# Mutating a minibinder against a Bacteroidota phosphoesterase

The starting design was a 66-residue minibinder modelled with its first strand paired against a strand of the target, a phosphoesterase from Bacteroidota. All structures here were predicted, and every binding outcome was computed from them rather than measured.

Target sequence: MKKIGIISDTHGFWDKAFKRYFSECDEIWHAGDIGHLNIIDQLKEIAPLKAVFGNIDNNIIRQEYQEDEVFEYKNQKIFITHIAGKLGSYYKNCREKIALHKPDILICGHSHICKVAYDKKHQLLYINPGAAGIIGFHKVRTIIRLELNDDGINNLEVIELKRKLS

Starting binder sequence: QPARPDGDFIIRVENYRPDQPRRVSYSSTGDRRVPSGEASPEEIEELLSKPDPEAKEAYLLALLRQ

Predicted complex (target, then binder):
């Protein structure tokens, strides 16, 4: 059993709540648009970090992180990429990577729309944790925790963070 | 006026499987009640995709028949 924190689209915004909710996680996965190296440094203080870069990330972040992360975790193949397109109707380059890697779980960001749903066509669980930062049109900031075992997800939590005052 | 209380909201799905009904619960910081009950795969997907915390709470409470 491994506890995973999933976060995306921080856009350089750090919230103490990230540490509070991820403090018991065995690993943290960031789906891109990190925004600043300080986000990486602070997440690494909590747990081992896997991350991909997003469309707003600068050259320093792009040199340290890849566009895609593909790995196996508890017999689940994980594919993390920032820009995937819509559930079931992914962009061509993402569909090609899905066909190549055949992931069990696709994790993405970019849209700032939190969604967890099964894609029967591609036989994968789609996860977008939504945006954790304050930049964008999203009404609610979100992060995800989940527990993985050899059979799949044991528990899934969507955490909606309190709104910031304007 | 129905303002959302201060605090974070957590939607929890136990042993999530996309094709099976599962126990769902909803909690907020500072409220000790944690309504829970079984939801269909379609109900869980709708719940996990709703953008508004108040809409999620209302939907979940209606589903669980408090």
């Amino acid at each position: 059993m491994k506890k995973i924190g999933i976060i995306s689209d921080t856009h350089g915004f750090w919230d103490k709540a990230f540490k509070r909710y991820f403090s018991e996680c065995d690993e943290i996965w960031h789906a891109g648009d990190i925004g600043h190296l300080n986000i990486i440094d602070q997440l690494k203080e909590i747990a081992p970090l896997k991350a991909v870069f997003g469309n707003i990330d600068n050259n320093i972040i792009r040199q340290e992180y890849q566009e895609d992360e593909v790995f196996e975790y508890k017999n689940q193949k994980i594919f993390i990429t920032h820009i995937a397109g819509k559930l079931g109707s992914y962009y061509k380059n993402c569909r090609e990577k899905i066909a190549l890697h055949k992931p069990d779980i696709l994790i993405c960001g970019h849209s700032h729309i939190c969604k967890v749903a099964y894609d029967k066509k591609h036989q994968l669980l789609y996860i977008n944790p939504g945006a954790a930062g304050i930049i964008g049109f999203h009404k609610v900031r979100t992060i995800i925790r989940l527990e993985l075992n050899d059979d799949g997800i044991n528990n899934l939590e969507v955490i909606e963070l309190k709104r910031k005052l304007s | 006026q129905p303002a959302r209380p201060d605090g974070d909201f957590i939607i929890r799905v136990e042993n999530y499987r996309p094709d099976q009904p599962r126990r769902v619960s909803y909690s907020s910081t500072g409220d000790r009640r944690v309504p829970s009950g079984e939801a269909s795969p379609e109900e869980i997907e709708e719940l996990l995709s709703k953008p508004d915390p108040e809409a999620k709470e209302a939907y979940l409470l209606a589903l669980l028949r408090q």

Binder Phe9, Ile11, Val13 and Asn15 formed a ladder of backbone hydrogen bonds with target Glu160, Val158, Leu156 and Asn154, respectively. At one end, binder Asp8 engaged target Arg20 and Tyr21. At the other, binder Tyr16 lay against a hydrophobic patch of target Val116, Leu125, Ile153 and Leu156. The binder's first helix placed Leu48 on target Val116, while its second placed Pro53 on target Val140. Binder Arg4 and Lys56 formed salt bridges with target Glu160.

## 1. Arg12Leu/Asn15His/Lys50Arg

Arg12Leu/Asn15His/Lys50Arg left predicted affinity about unchanged, and the starting design was retained. On the binder's first strand, Leu12 still lay against target Asn155 and Glu157 but lacked arginine's hydrogen bond and salt bridge to them. Binder Arg4 also lost its salt bridge. In the binder's loops, His15 kept the backbone bond to target Asn154 and added another hydrogen bond to it, while Arg50 grazed target Glu160. Either the lost polar contacts mattered little or the gains offset them.

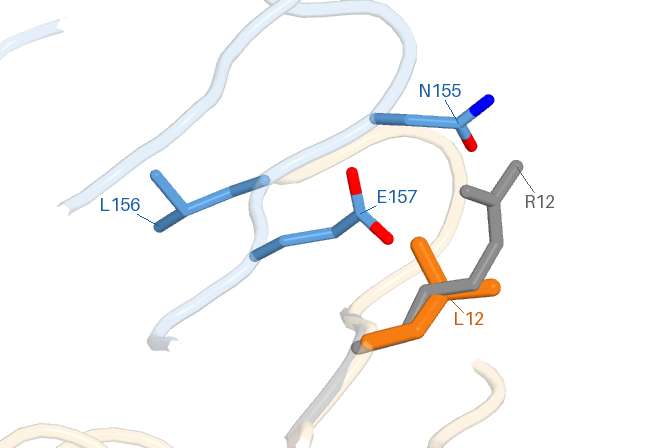
Arg12Leu, with the old side chain in gray, the new one in orange, and target Asn155, Leu156 and Glu157 in blue. Only one of the repeated predictions is pictured each time, with dashes for its possible hydrogen bonds; some don't hold up in repeat predictions, and the text doesn't count them.

## 2. Gly7Asn/Leu48Ala

Predicted affinity decreased sharply with Gly7Asn/Leu48Ala. The variant could not be placed reliably on the target, so its contacts were unknown. Binder Leu48 had covered target Val116, and alanine may have been too short to do the same. Replacing binder Gly7, at the edge of the interface near target Lys162, could also have restricted its loop.

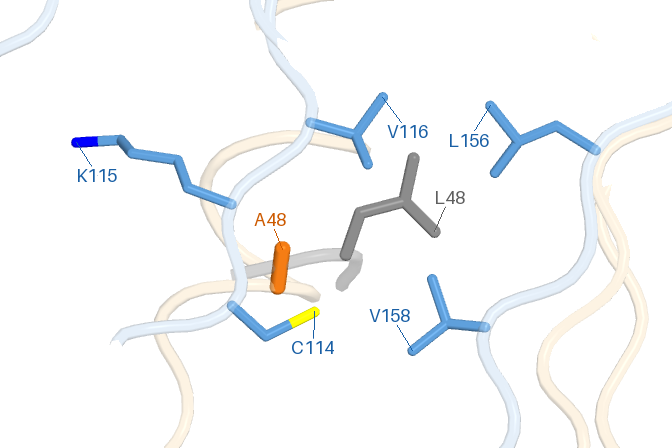
Leu48Ala beside target Lys115, Val116, Leu156 and Val158.

## 3. Arg12Asp/Leu48Ala/Pro51Gly

Arg12Asp/Leu48Ala/Pro51Gly was computed to be strongly unfavorable. No dependable binding arrangement emerged. In the original arrangement, binder Asp12 would have faced target Glu157, replacing attraction with likely repulsion, and Pro51Gly may have loosened a loop near target Val140. A second large loss involving Leu48Ala suggested that the leucine mattered, although neither variant isolated it.

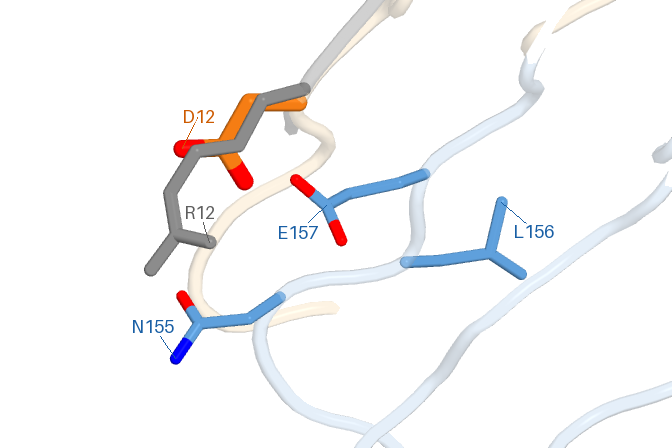
Arg12Asp with target Asn155, Leu156 and Glu157.

## 4. Asp8Glu/Arg12Gln/Glu45Leu

Asp8Glu/Arg12Gln/Glu45Leu brought a large decrease in predicted affinity. The binder's placement became uncertain. Its loop residue Asp8 had formed a salt bridge with target Arg20 and hydrogen bonds with target Tyr21 and the Lys162 backbone. Glutamate kept the charge, but its extra length may have spoiled that geometry. Binder Gln12 could not form a salt bridge with target Glu157, and Glu45Leu changed a helix residue that had rested on target Ala117, so the cause remained open.

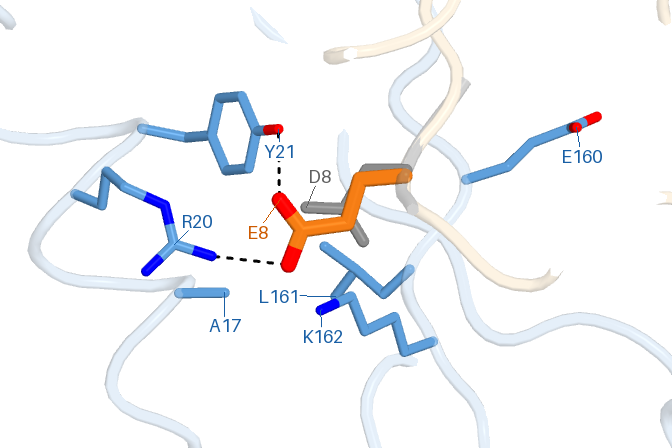
Asp8Glu among target residues including Arg20, Tyr21, Leu161 and Lys162.

## 5. Val13Ile/Gln20Ala/Ala58Glu

Val13Ile/Gln20Ala/Ala58Glu decreased predicted affinity. Binder Ile13 kept the strand's backbone bond to target Leu156 and added packing against it, while binder positions 20 and 58 stayed clear of the target. Elsewhere, binder Arg4 lost its salt bridge and Arg17 its hydrogen bond to the backbone of target Ile153. The added hydrophobic contact apparently did not make up for the other changes.

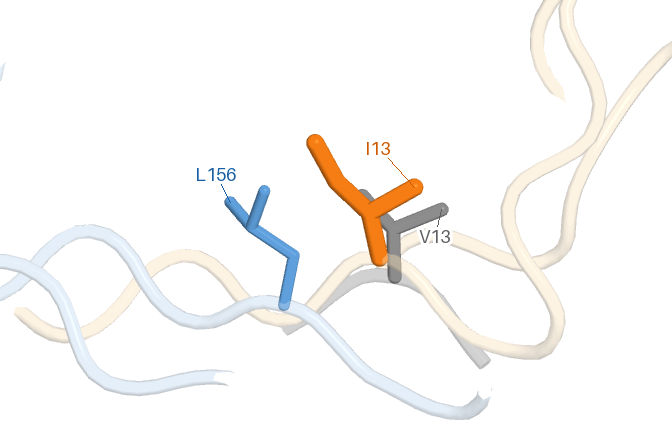
Val13Ile next to target Leu156.

## 6. Tyr16Phe/Glu46Ala

The Tyr16Phe/Glu46Ala variant was computed to be unfavorable. Without the hydroxyl, the binder's loop residue 16 still met target Leu125, Ile153 and Leu156 and gained a backbone bond to target Asn154, but it no longer reached target Val116. Neighboring binder Arg17 lost its bond to target Ile153, hinting that the loop had shifted. Binder position 46 had no lasting contact before or after, though an effect through its helix remained possible.

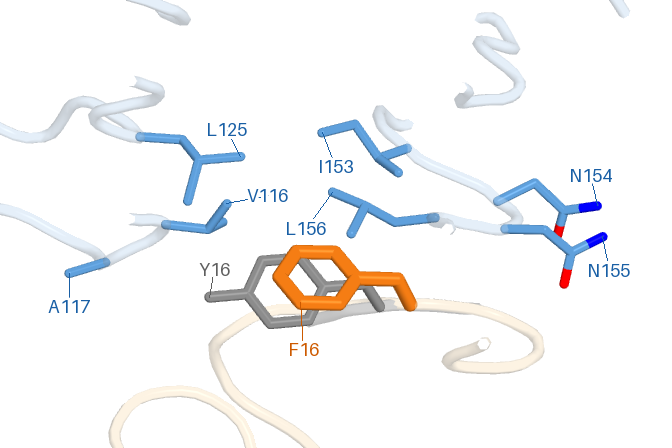
Tyr16Phe with target Val116, Leu125, Ile153, Asn154 and Leu156.

## 7. Arg12Phe/Arg17His

With Arg12Phe/Arg17His, predicted affinity decreased. Binder Phe12 retained only packing against target Glu157, and His17 gave up the loop's hydrogen bond to the backbone of target Ile153. Binder Val13, Asn15 and Tyr16 gained contacts along the target strand, while binder Arg4 and Ile10 lost theirs with target Glu160 and Glu157, respectively. The rings may have suited this polar surface less well than the flexible arginines.

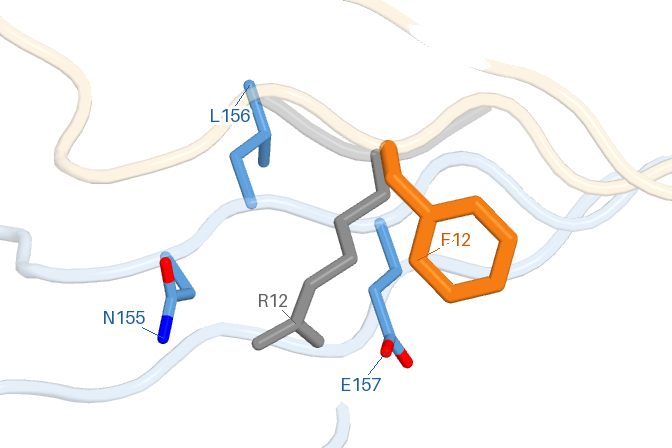
Arg12Phe opposite target Asn155, Leu156 and Glu157.

## 8. Ile11Val/Pro53Ser

Ile11Val/Pro53Ser increased predicted affinity, making this the best design so far. Binder Val11 preserved the backbone bond to target Val158. In the binder's second helix, Ser53 exchanged proline's contact with target Val140 for packing and hydrogen bonds with target Glu160, which lost its salt bridges to binder Arg4 and Lys56. Unlike proline, serine offers both a backbone NH and a hydroxyl to a carboxylate. That was a plausible source of the gain, but the mutations were not tested separately.

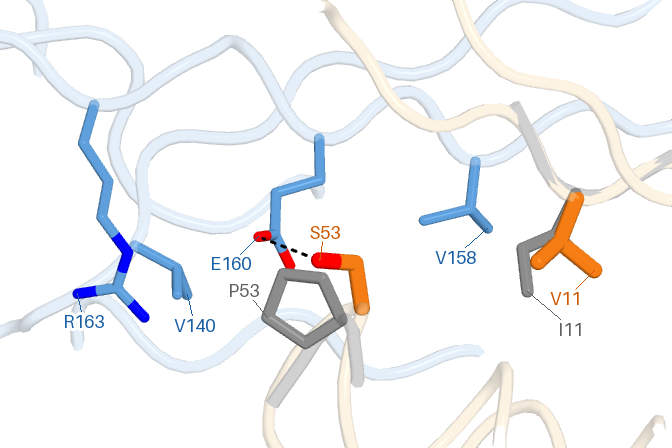
Ile11Val and Pro53Ser with target Val140, Val158, Glu160 and Arg163.

## 9. Arg12His/Leu48Tyr

Added to that new design, Arg12His/Leu48Tyr was computed to be highly unfavorable. Binder His12 hydrogen-bonded to target Glu157 instead of Asn155, and binder Tyr48 reached target Val158 as well as Val116. Binder Tyr16 and Arg17 lost their bonds to target Ile153, and binder Ser53 lost a hydrogen bond to target Glu160, although the binder's Tyr16 and Lys56 recovered earlier contacts. The bulky tyrosine at position 48 may have pushed the binder out of its best fit.

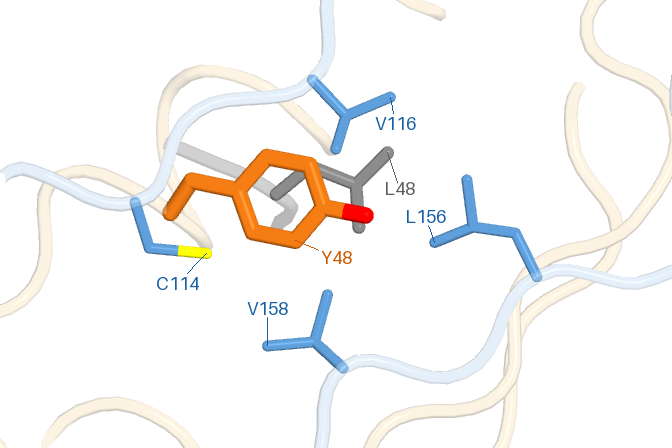
Leu48Tyr near target Cys114, Val116, Leu156 and Val158.

## 10. Arg12Tyr/Asp52Ser

Arg12Tyr/Asp52Ser led to a decrease in predicted affinity. Binder Tyr12 leaned on target Glu157 but lost arginine's hydrogen bond to target Asn155. Binder loop position 52 stayed at the fringe of the interface. New polar contacts appeared, from binder Asp6 to the backbone of target Arg163 and Lys164 and from binder Glu54 to target Arg163. The decrease despite these additions was consistent with a poor fit for rings at position 12.

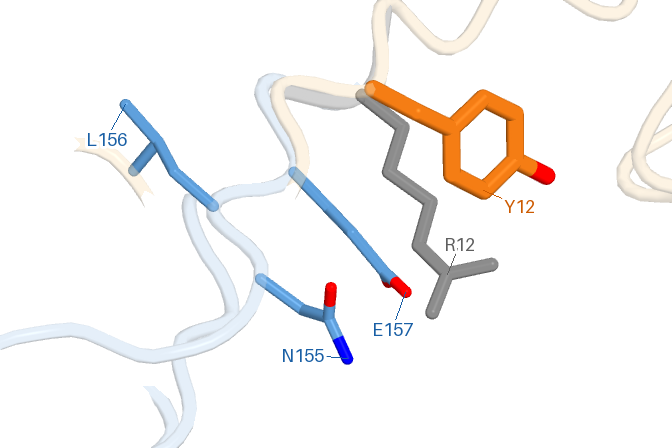
Arg12Tyr alongside target Asn155, Leu156 and Glu157.

## 11. Arg32Gln/Glu38Ile

Arg32Gln/Glu38Ile was computed to be favorable, and both mutations were carried forward. Neither binder position, 32 in a loop or 38 in the third strand, held a contact with the target before or after, so the contacts did not explain the gain. Isoleucine generally favors strands and might have steadied the binder's fold.

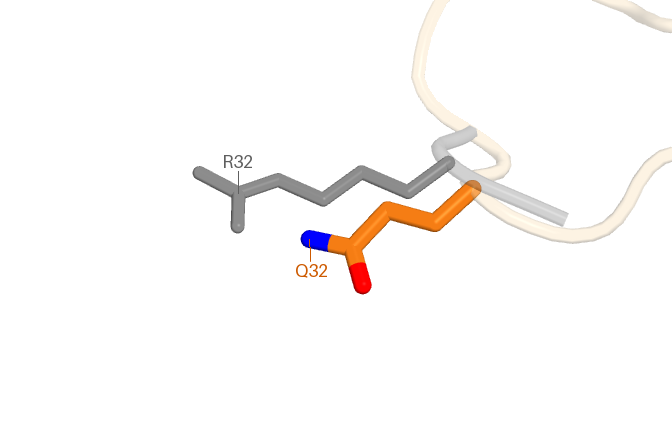
Arg32Gln, with no target residue near enough to be drawn.

## 12. Val11Ile/Val13Ile/Ser27Tyr

Predicted affinity decreased for Val11Ile/Val13Ile/Ser27Tyr. The binder's isoleucines kept the backbone bonds to target Val158 and Leu156 without adding contacts, and Tyr27, on its second strand, only brushed target Glu157. The contacts offered no clear cause. Together with variant 5, the result hinted that extra bulk at binder position 13 was unhelpful.

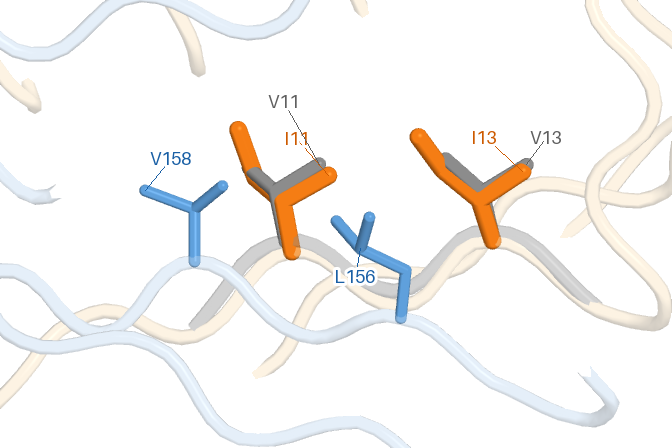
Val13Ile and Val11Ile with target Leu156 and Val158.

## 13. Asp6Glu/Arg17Gln/Ser49Ala

Asp6Glu/Arg17Gln/Ser49Ala was computed to be roughly neutral and was not kept. Binder Gln17 lost arginine's hydrogen bonds to the backbone of target Asp151 and Ile153, and binder Tyr16 lost its backbone bond to the latter. Faint contacts from binder positions 6 and 49 disappeared, while binder Arg12 gained packing against target Asn155. The Arg17 bonds therefore seemed dispensable in this setting.

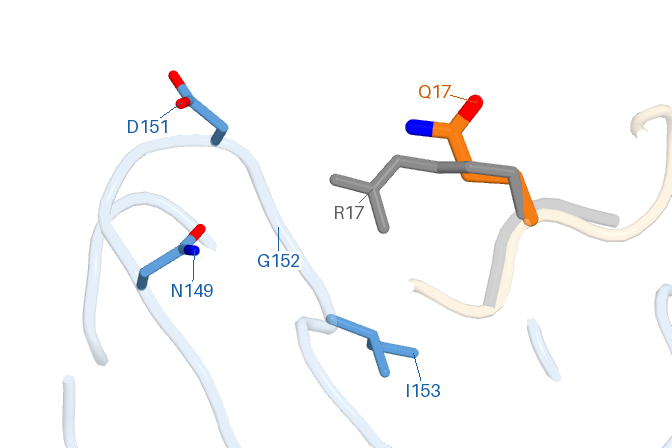
Arg17Gln near target Asn149, Asp151, Gly152 and Ile153.

## 14. Gly30Ala/Gly37Val

Gly30Ala/Gly37Val greatly decreased predicted affinity. The complex could no longer be modelled with confidence. Neither binder glycine, Gly30 in a loop or Gly37 in the third strand, had engaged the target. Because glycine permits backbone angles and tight spaces that other residues do not, the loss may have arisen within the binder's own fold.

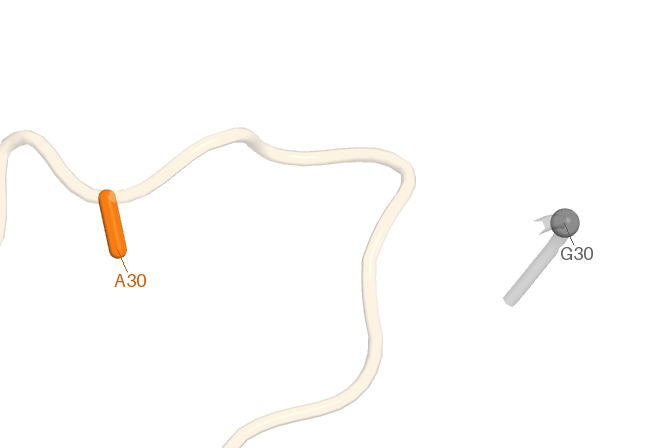
Gly30Ala, with the variant superimposed on the earlier design's pose and no target residue close enough to show.

## 15. Ala39Ile/Lys50Leu/Leu61Asp

Predicted affinity increased with Ala39Ile/Lys50Leu/Leu61Asp, which became the best design so far. The mutations lay in the binder's third strand, a loop and the second helix, respectively, and none of these positions had a persistent target contact in either design. Binder Arg12 gained packing against target Asn155, but that had also happened in the neutral variant 13. An indirect effect on the binder's shape was possible, though the contacts did not establish one.

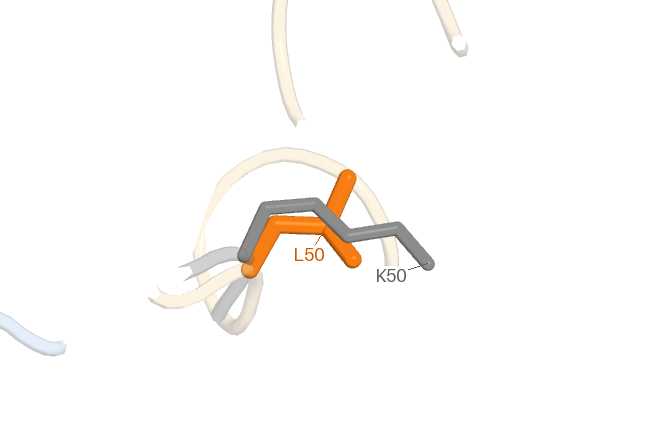
Lys50Leu, with no target residue within drawing range.

## 16. Pro2Ala/Asn15Leu

Pro2Ala/Asn15Leu produced a steep decrease in predicted affinity. Binder Leu15 rested against target Asn154 but lost the backbone hydrogen bond at that end of the ladder, while binder position 2 remained off the interface. Histidine at position 15 had preserved this bond in the neutral variant 1. The loop's backbone geometry may thus have mattered more than asparagine itself, although Pro2Ala could have contributed.

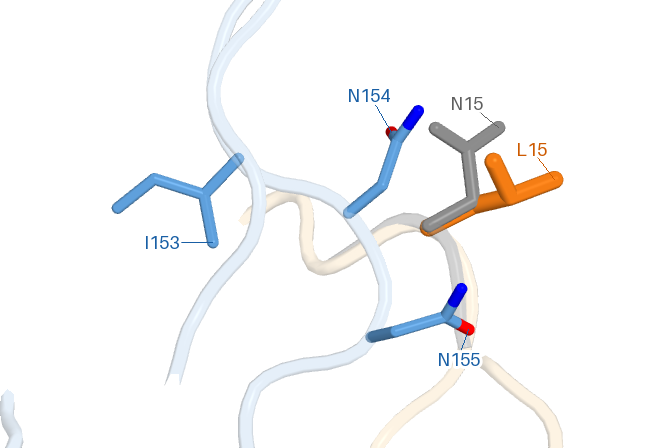
Asn15Leu beside target Ile153, Asn154 and Asn155.

## The final design

Variant 15 was the best overall, with a large increase in predicted affinity over the start and a confidently modelled interface. It carried Ile11Val/Arg32Gln/Glu38Ile/Ala39Ile/Lys50Leu/Pro53Ser/Leu61Asp, accumulated from variants 8, 11 and 15.

Final binder sequence: QPARPDGDFIVRVENYRPDQPRRVSYSSTGDQRVPSGIISPEEIEELLSLPDSEAKEAYLDALLRQ

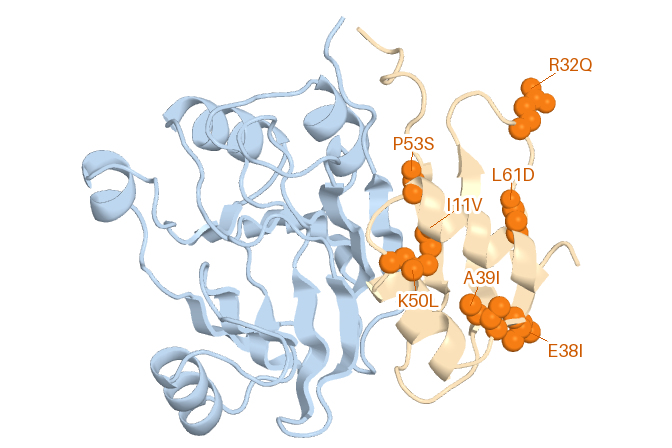
The whole final complex, with the target in pale blue, the binder in pale orange and side chains that differ from the start as orange spheres.

## What this target wants from a binder

The predictions favored an intact backbone pairing between binder positions 9, 11, 13 and 15 and the target segment from Asn154 to Glu160, with compact valines at 11 and 13. Around it, the best design used a short acidic Asp8 against target Arg20 and Tyr21, and a small hydrogen-bond donor, Ser53, against target Glu160. Hydrophobic packing came from binder Ile10 on target Tyr21 and Ile159, binder Tyr16 on target Leu125, Ile153 and Leu156, binder Pro18 on target Tyr118, and binder Leu48 on target Val116. Arginine at binder position 12 suited target Asn155 and Glu157, though leucine was tolerated in one variant, as was glutamine at 17.

The predictions disfavored binders carrying rings, aspartate or glutamine at 12, alanine or tyrosine at 48, glutamate at 8, isoleucine at 13, leucine at 15, phenylalanine at 16, or replacements for both Gly30 and Gly37. Because mutations always came in groups, these preferences were inferences. Positions away from the target also deserved attention, since changes confined to them produced both predicted gains and a large predicted loss.